How does a small helical protein get a grip on the exposed face of a few strands and loops? The site here, on a peptidase inhibitor family I36 protein from Actinomycetes, sets aromatic and aliphatic side chains beside charged ones. A binder has to cover the greasy parts while giving partners to any polar groups it takes away from water.

The target sequence is: MRKVKMMRTAAALALAVGTMTAVTATQAQAAEAAASHGCPSGYVCAYPGAGWNGDRPSHKWYTYGAHNLSNMVGTYRLYNNQTGGATVRTCTGYNGTGCQGYLPAGWYIDKDMTPINSITLQP

The starting binder, a 77-residue minibinder, is: MSRKMLREIAEDFTDSFLKSNPKLKKKFKKAAKKAKSSLEYVALAKKYAYLNKGASRESRQNFLDQMDKIEEELKAQ

Backbone model:
Amino acid sequence: MRKVKMMRTAAALALAVGTMTAVTATQAQAAEAAASHGCPSGYVCAYPGAGWNGDRPSHKWYTYGAHNLSNMVGTYRLYNNQTGGATVRTCTGYNGTGCQGYLPAGWYIDKDMTPINSITLQP
Amino acid sequence: MSRKMLREIAEDFTDSFLKSNPKLKKKFKKAAKKAKSSLEYVALAKKYAYLNKGASRESRQNFLDQMDKIEEELKAQ
């Protein structure tokens, strides 16, 4: 019973579990290093609504500096997945003018983005 | 983080959390003018988080956790 169970289930389950665990562990670590809630490491991401939208960001930004927004109306979850203590600010003007607040690395905020016309990413 | 930066973080989070309750936000802003330090501001914001009855338990707890982090950073100054 134990031998047949281990031969049949251990071969299939150990291969599937071992293969899936080894592949999953390697790919999960790479996925987590590359993405958290679907947001790659080093990025700032936005999600429509007050949740993670099934880990599917609608917007992503990587480069430091200002990023002009268009048609971001209503509440978004803004998630700072940058490294090195980098921050993001939300700005009512274009080109990074009229900025207020800071969102520290690793933090998220559910914010009404309607009045926001740019964000800035800074080290 | 600088003390000025920490204050701006706290203000943005509090404004965003209270956005859905404009009457409470107005009361908070009036009371916050009397805060003599950013630590007092954060303490007041945490008190008002419990008054925001419309907020979900998760949203309120996330806000409180973020205010606690800011408070710890301010005390480490």
């Amino acid at each position: 019973m134990r031998k047949v169970k281990m031969m049949r289930t251990a071969a299939a389950l150990a291969l599937a579990v071992g293969t899936m665990t080894a592949v999953t562990a390697t790919q999960a670590q790479a996925a987590e290093a590359a993405a958290s809630h679907g947001c790659p490491s080093g990025y700032v991401c936005a999600y429509p609504g007050a949740g993670w939208n099934g880990d599917r960001p609608s917007h992503k930004w990587y480069t430091y500096g200002a990023h002009n927004l268009s048609n971001m109306v209503g509440t978004y979850r803004l998630y700072n997945n940058q490294t090195g203590g980098a921050t993001v600010r939300t700005c009512t003007g274009y080109n990074g003018t009229g900025c207020q607040g800071y969102l520290p690395a690793g933090w998220y905020i559910d914010k009404d983005m309607t009045p926001i016309n740019s964000i800035t990413l800074q080290p | 983080m600088s003390r000025k930066m920490l204050r701006e973080i706290a203000e943005d989070f509090t404004d965003s959390f209270l956005k859905s309750n404009p009457k409470l936000k107005k009361k908070f802003k009036k009371a916050a003018k009397k805060a003599k330090s950013s630590l007092e501001y954060v303490a007041l914001a945490k008190k008002y988080a419990y008054l925001n009855k419309g907020a979900s338990r998760e949203s309120r707890q996330n806000f409180l956790d973020q205010m606690d982090k800011i408070e710890e950073e301010l005390k480490a100054q």

Every structure and outcome here comes from a model's prediction, and none from an experiment.

At the start, the binder's helix 1 runs past target G101, Y102, L103 and P104 and along the strand from W107 to D112. Binder E8, D12 and K19 form salt bridges with target R89, K111 and D112 respectively, while helix 4 meets target W107 and Y108. Each candidate is made from the best design so far, the parent, and compared with it.

Does F13Y weaken the interaction between the binder and the target? No, the interaction is predicted to tighten. In helix 1, F13 lies against target L103, W107, Y108 and I109. Tyrosine keeps W107 and I109 and forms a hydrogen bond to the backbone of Y108, although binder S16 loses touch with I109. The likely advantage is a ring that still covers a greasy surface while its hydroxyl satisfies a backbone group. This candidate becomes the parent.

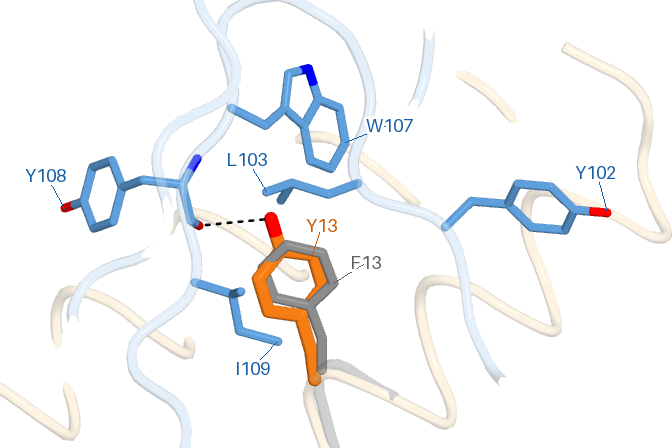
F13Y beside target L103, W107, Y108 and I109, with the old side chain gray, the new one orange and the target's residues blue. Dashes in these pictures mark polar contacts in a single prediction; some don't hold up in repeat predictions, and the text doesn't count them.

How would binding shift if the binder took on K69W? It would likely weaken a great deal. K69, in helix 4, rests on target W107, and the tryptophan reaches both W107 and P104. Binder S16 and Q66 gain contacts, but Y13 and I70 lose W107, and binder M1 loses P104. The bulky ring may win its place at its neighbors' expense. K69 stays.

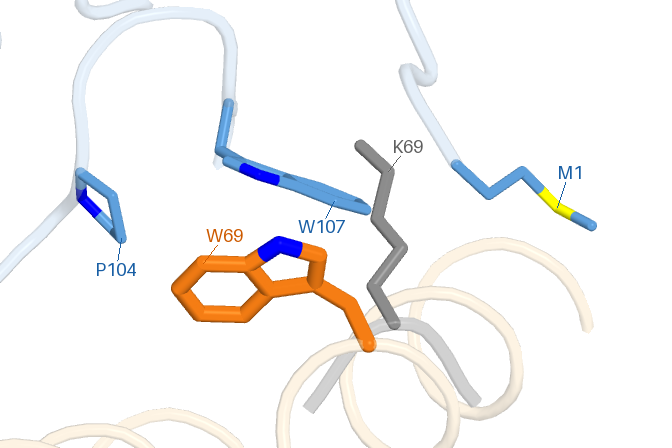
K69W with target P104 and W107.

How would you rate D12S with K69F: helpful, harmful or neutral? Very harmful, by prediction. In the parent, D12 of helix 1 touches target G101 and pairs with K111, while K69 lies on W107. Serine gives up the negative charge, and phenylalanine puts a rigid ring where a flexible chain was. The candidate has no reliable bound position, and we cannot divide the blame between the replacements.

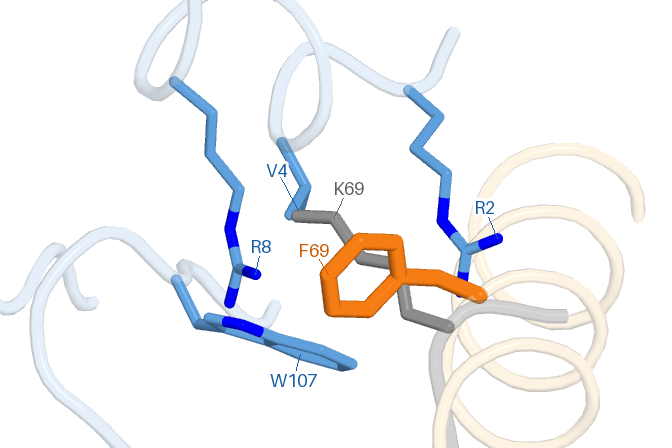
K69F with target W107, R2, V4 and R8.

Does E8W together with Y13F help or hurt? The pair is predicted to hurt badly, and the model cannot place the binder with confidence. E8, in helix 1, normally pairs with target R89 and leans on Y102. Tryptophan cannot make that salt bridge, and phenylalanine at 13 has no hydroxyl for the Y108 backbone. Either loss could matter, and the parent stands.

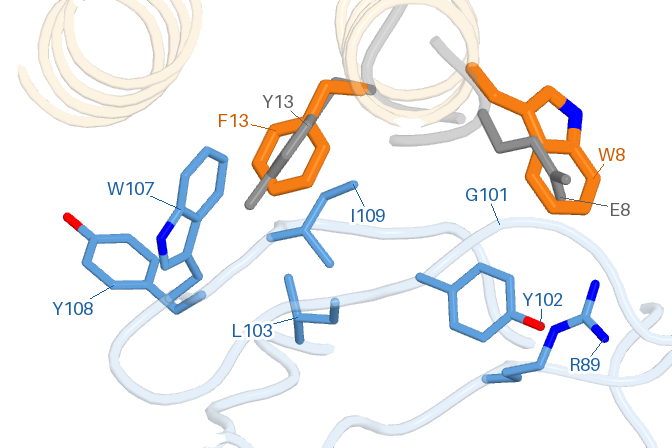
E8W and Y13F among target R89, Y102, W107, Y108 and I109.

Does E8W alone weaken the interaction? Yes, the predicted weakening is large, again with no trustworthy arrangement of the two proteins. So this replacement does serious damage even with Y13 in place. A ring might seem a natural partner for target Y102, but the position probably needs the carboxylate facing R89, or lacks room for tryptophan. E8 stays.

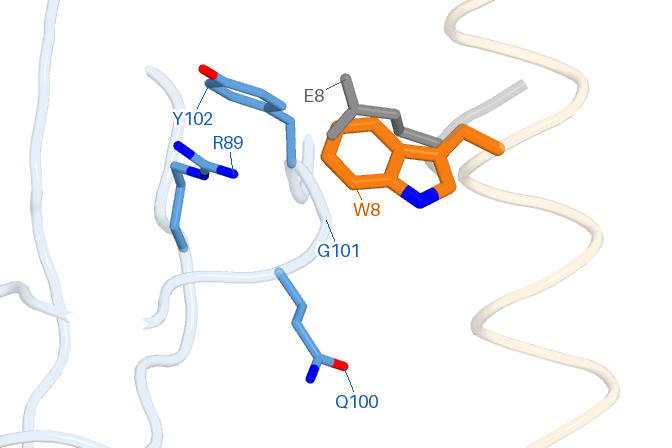
E8W near target R89, Q100, G101 and Y102.

What would happen to binding with D12L and K69M? It would probably fall sharply, and no dependable complex emerges. Methionine resembles the lysine on target W107 in shape but has no charge, and leucine offers nothing to the charge of target K111. Both unsuccessful candidates that alter D12 remove its salt bridge, which is suggestive, but both also alter K69. Neither replacement is kept.

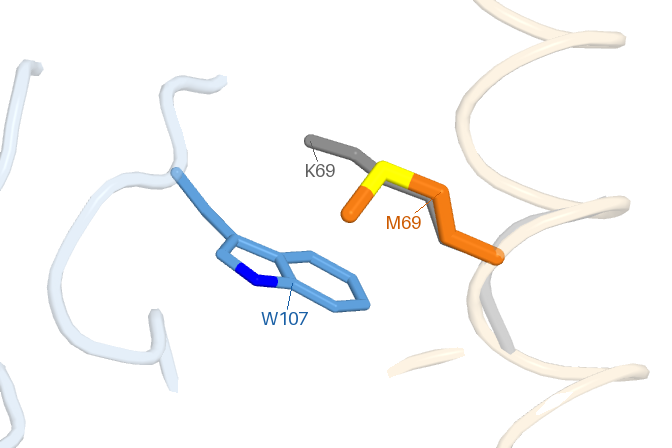
K69M beside target W107, with the candidate laid onto the parent's pose.

Are K19S and Q66V together helpful, harmful or neutral? Very helpful, according to the model. In helix 1, K19 gives up its salt bridge to target D112, and the serine makes no steady contact. In helix 4, Q66 gives up a hydrogen bond to the Y108 backbone, and the valine sits against W107. Binder Y13 regains L103, and S16 regains I109. A compact nonpolar group plausibly suits the tryptophan surface and lets helix 1 settle, though neither replacement is tested alone. Both pass into the new parent.

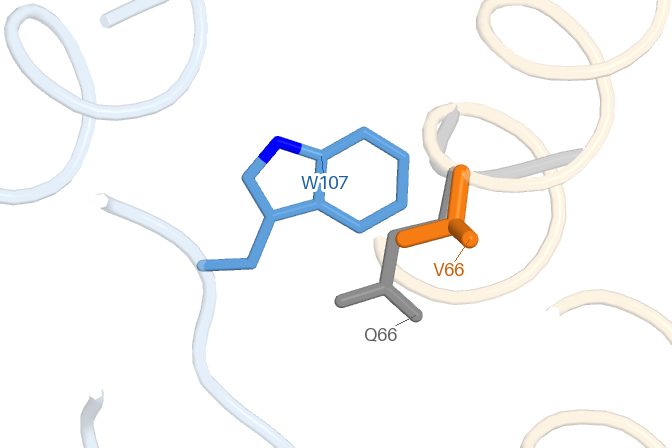
Q66V at target W107, with the old binder laid onto the new pose.

Does S38L help or hurt? It helps, in the prediction. Position 38 is in helix 3, where neither serine nor leucine steadily touches the target. Yet the binder shifts: its E8 gains a hydrogen bond to the backbone of target G101, E58 pairs with R77, and S59 bonds to D110, while binder M1 and I70 lose their contacts. Leucine favors helices and may steady the binder's fold, but no direct contact explains the gain. This candidate is now the parent.

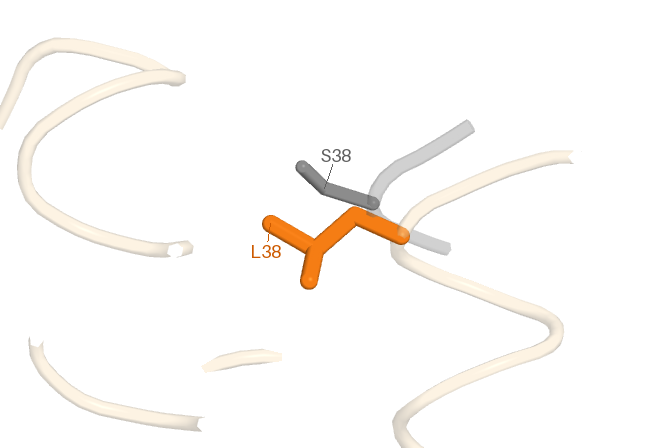
S38L, with no target residue close enough to be drawn.

Does S59Y loosen the binder's hold? Yes, the hold is predicted to weaken. S59, in helix 4, makes a hydrogen bond to target D110. Tyrosine lies against that residue and bonds to its backbone, while binder S16 loses K111. A small hydroxyl may fit beside the acidic side chain better than a large ring does. S59 stays.

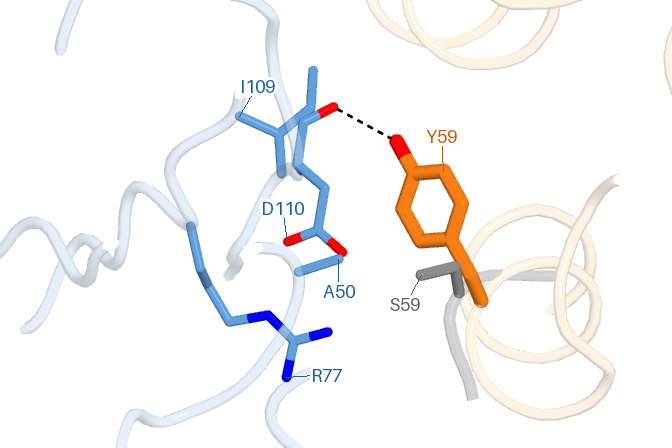
S59Y with target A50, R77, I109 and D110.

How would binding respond to I9V? It would likely weaken. Valine in helix 1 touches target Y102 and P104 just as isoleucine does, but the binder moves. Its M1 and E8 pick up contacts with P104 and G101, while the links from S16 to K111, E58 to R77 and S59 to D110 disappear. Isoleucine's extra carbon may supply just the right spacing against this loop, and the parent keeps it.

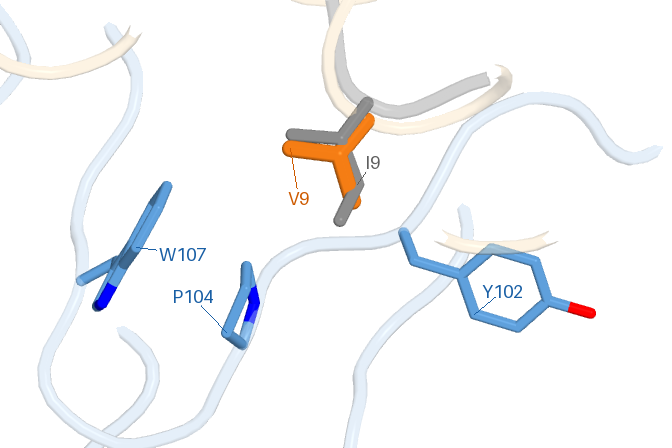
I9V against target Y102, P104 and W107.

How would you rate M1Q? As very harmful, on the computed evidence. The binder's first residue, in a loop, only grazes target P104, and glutamine makes fuller contact. Binder I70 also regains W107. But Y13 loses L103, W107 and its hydrogen bond to Y108, bonding to the D110 backbone instead. That displacement probably accounts for the cost, although the contacts do not show why a terminal replacement causes it. M1 stays.

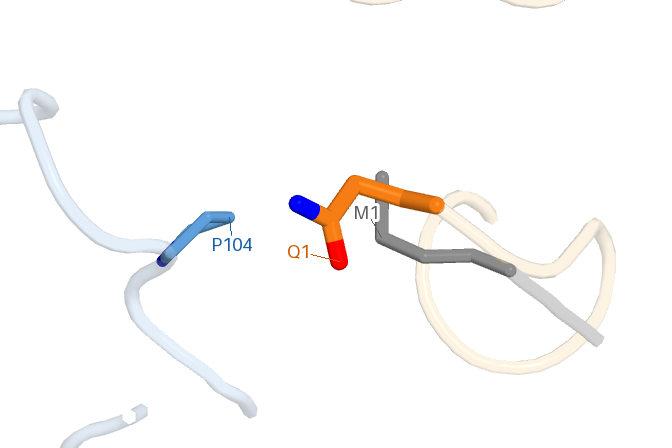
M1Q next to target P104.

Do Y13E and S16D help or hurt? They are predicted to hurt greatly, leaving no convincing bound position. In the parent, Y13 covers target L103, W107, Y108 and I109, and S16, a helical turn away, touches I109 and K111. The pair removes the ring and brings negative charges to a largely nonpolar patch, where shedding water should be costly. Their separate shares are unknown, and both are dropped.

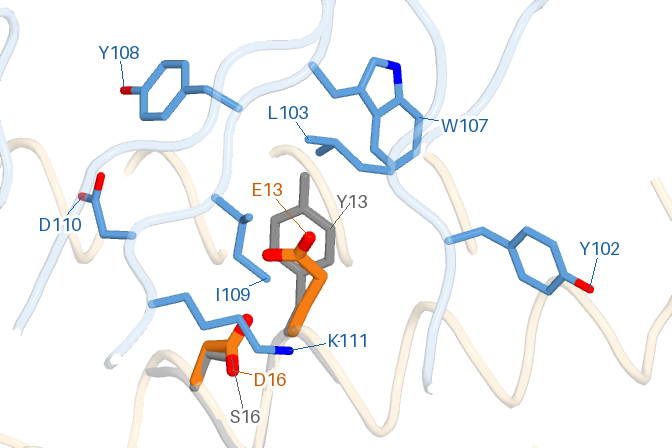
Y13E and S16D near target L103, W107, Y108, I109 and K111, with the candidate laid onto the parent's pose.

Does K69P weaken the interaction? Yes, the model expects it to. Proline loses lysine's contact with target W107, and the links from binder S16 to K111 and S59 to D110 go too. Proline also lacks the backbone NH that a helix relies on. Since tryptophan fares poorly here as well, a slender, flexible chain seems the better fit, and K69 remains.

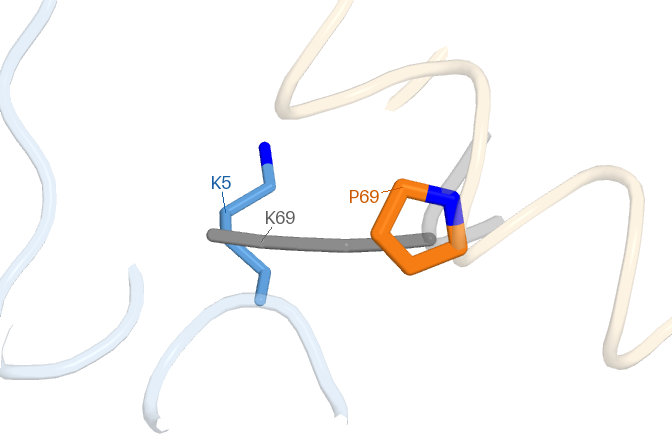
K69P near target K5, with the old binder laid onto the new pose.

How would binding shift with N62H? It would probably stay about the same. N62, in helix 4, touches target Y108 and bonds to its backbone, whereas histidine keeps only the packing. The links from S16 to K111, E58 to R77 and S59 to D110 also vanish. These contacts therefore look dispensable here, which cautions us against using them to explain other outcomes. With no clear gain, the parent is unchanged.

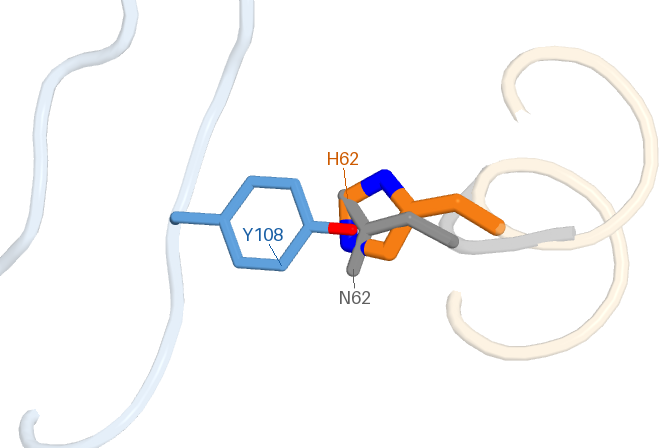
N62H beside target Y108.

Is S19M with N62S helpful, harmful or neutral? Very harmful, the prediction says. Methionine at 19 reaches target D112, which serine hardly touches, and binder M1 regains P104. Serine at 62 loses the backbone hydrogen bond and only brushes Y108. The same links from S16, E58 and S59 disappear as with N62H, so likelier causes are the uncovered Y108 or a greasy chain beside acidic D112. We cannot separate them, and neither replacement is kept.

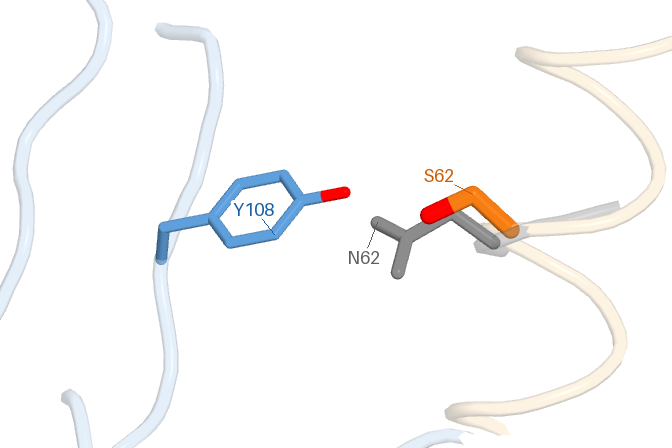
N62S near target Y108, with the old binder laid onto the new pose.

Does I9F help or hurt? It is expected to hurt badly. Phenylalanine extends isoleucine's reach from target Y102 and P104 to L103 and W107, and binder M1 and M5 gain contacts. However, Y13 loses L103 and W107, and E8 loses its bond to the G101 backbone. The new ring apparently takes the surface that Y13 needs. With valine also predicted to be worse, position 9 seems tuned to isoleucine's size, and I9 stays.

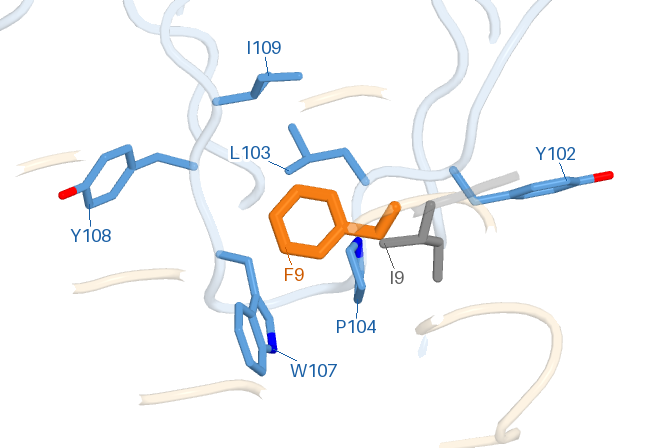
I9F among target Y102, L103, P104 and W107.

Does S16I weaken the interaction? Yes, and severely in the prediction, which finds no reliable placement for the binder. Serine fits against target I109 and K111. Isoleucine might seem a good match for I109, but its branched bulk may keep helix 1 from lying close to the strand. S16 stays.

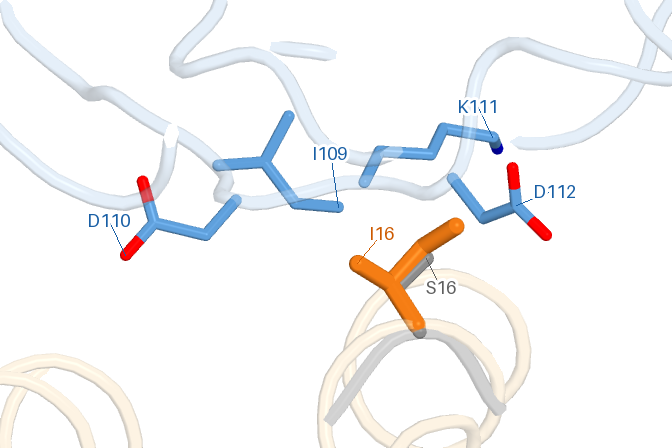
S16I near target I109, D110, K111 and D112, with the candidate laid onto the parent's pose.

The best design overall carries F13Y, K19S, S38L and Q66V. It is predicted to bind far better than the start, and the model is confident of its interface.

Its sequence is: MSRKMLREIAEDYTDSFLSSNPKLKKKFKKAAKKAKSLLEYVALAKKYAYLNKGASRESRQNFLDVMDKIEEELKAQ

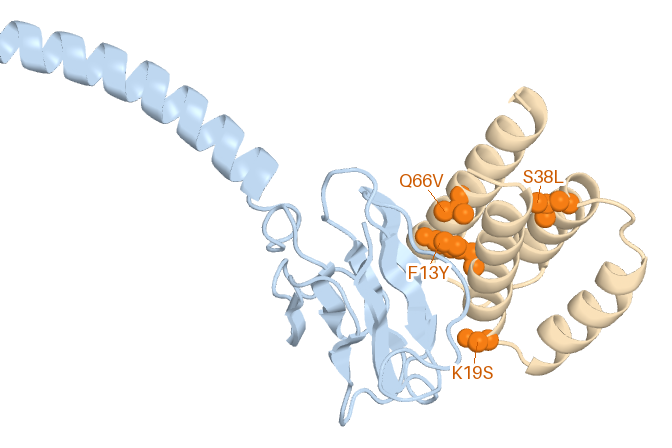
The whole final complex, with the target pale blue, the binder pale orange and the side chains that differ from the start as orange spheres.

So what does this target want? The predictions favor a tyrosine at binder position 13, covering target L103, W107, Y108 and I109 and bonding to the Y108 backbone. Around it, they favor isoleucine at 9 against Y102 and P104, a small serine at 16 against I109 and K111, and glutamate at 8 facing R89. Aspartate at 12 facing K111 is worth keeping, though it is never replaced alone.

On helix 4, they favor serine at 59 by target D110, asparagine or histidine at 62 on Y108, and lysine at 69 on W107. Valine at 66 and serine at 19 are supported as a pair. Leucine at 38 appears to help indirectly, and methionine at 1 is preferred to glutamine.

The predictions argue against large rings at 8, 9, 59 and 69, branched bulk at 16, acids at 13 and 16 together, and proline at 69. Above all, they favor leaving Y13 seated, since every candidate that gains contacts while pulling it off target W107 is predicted to bind much more weakly.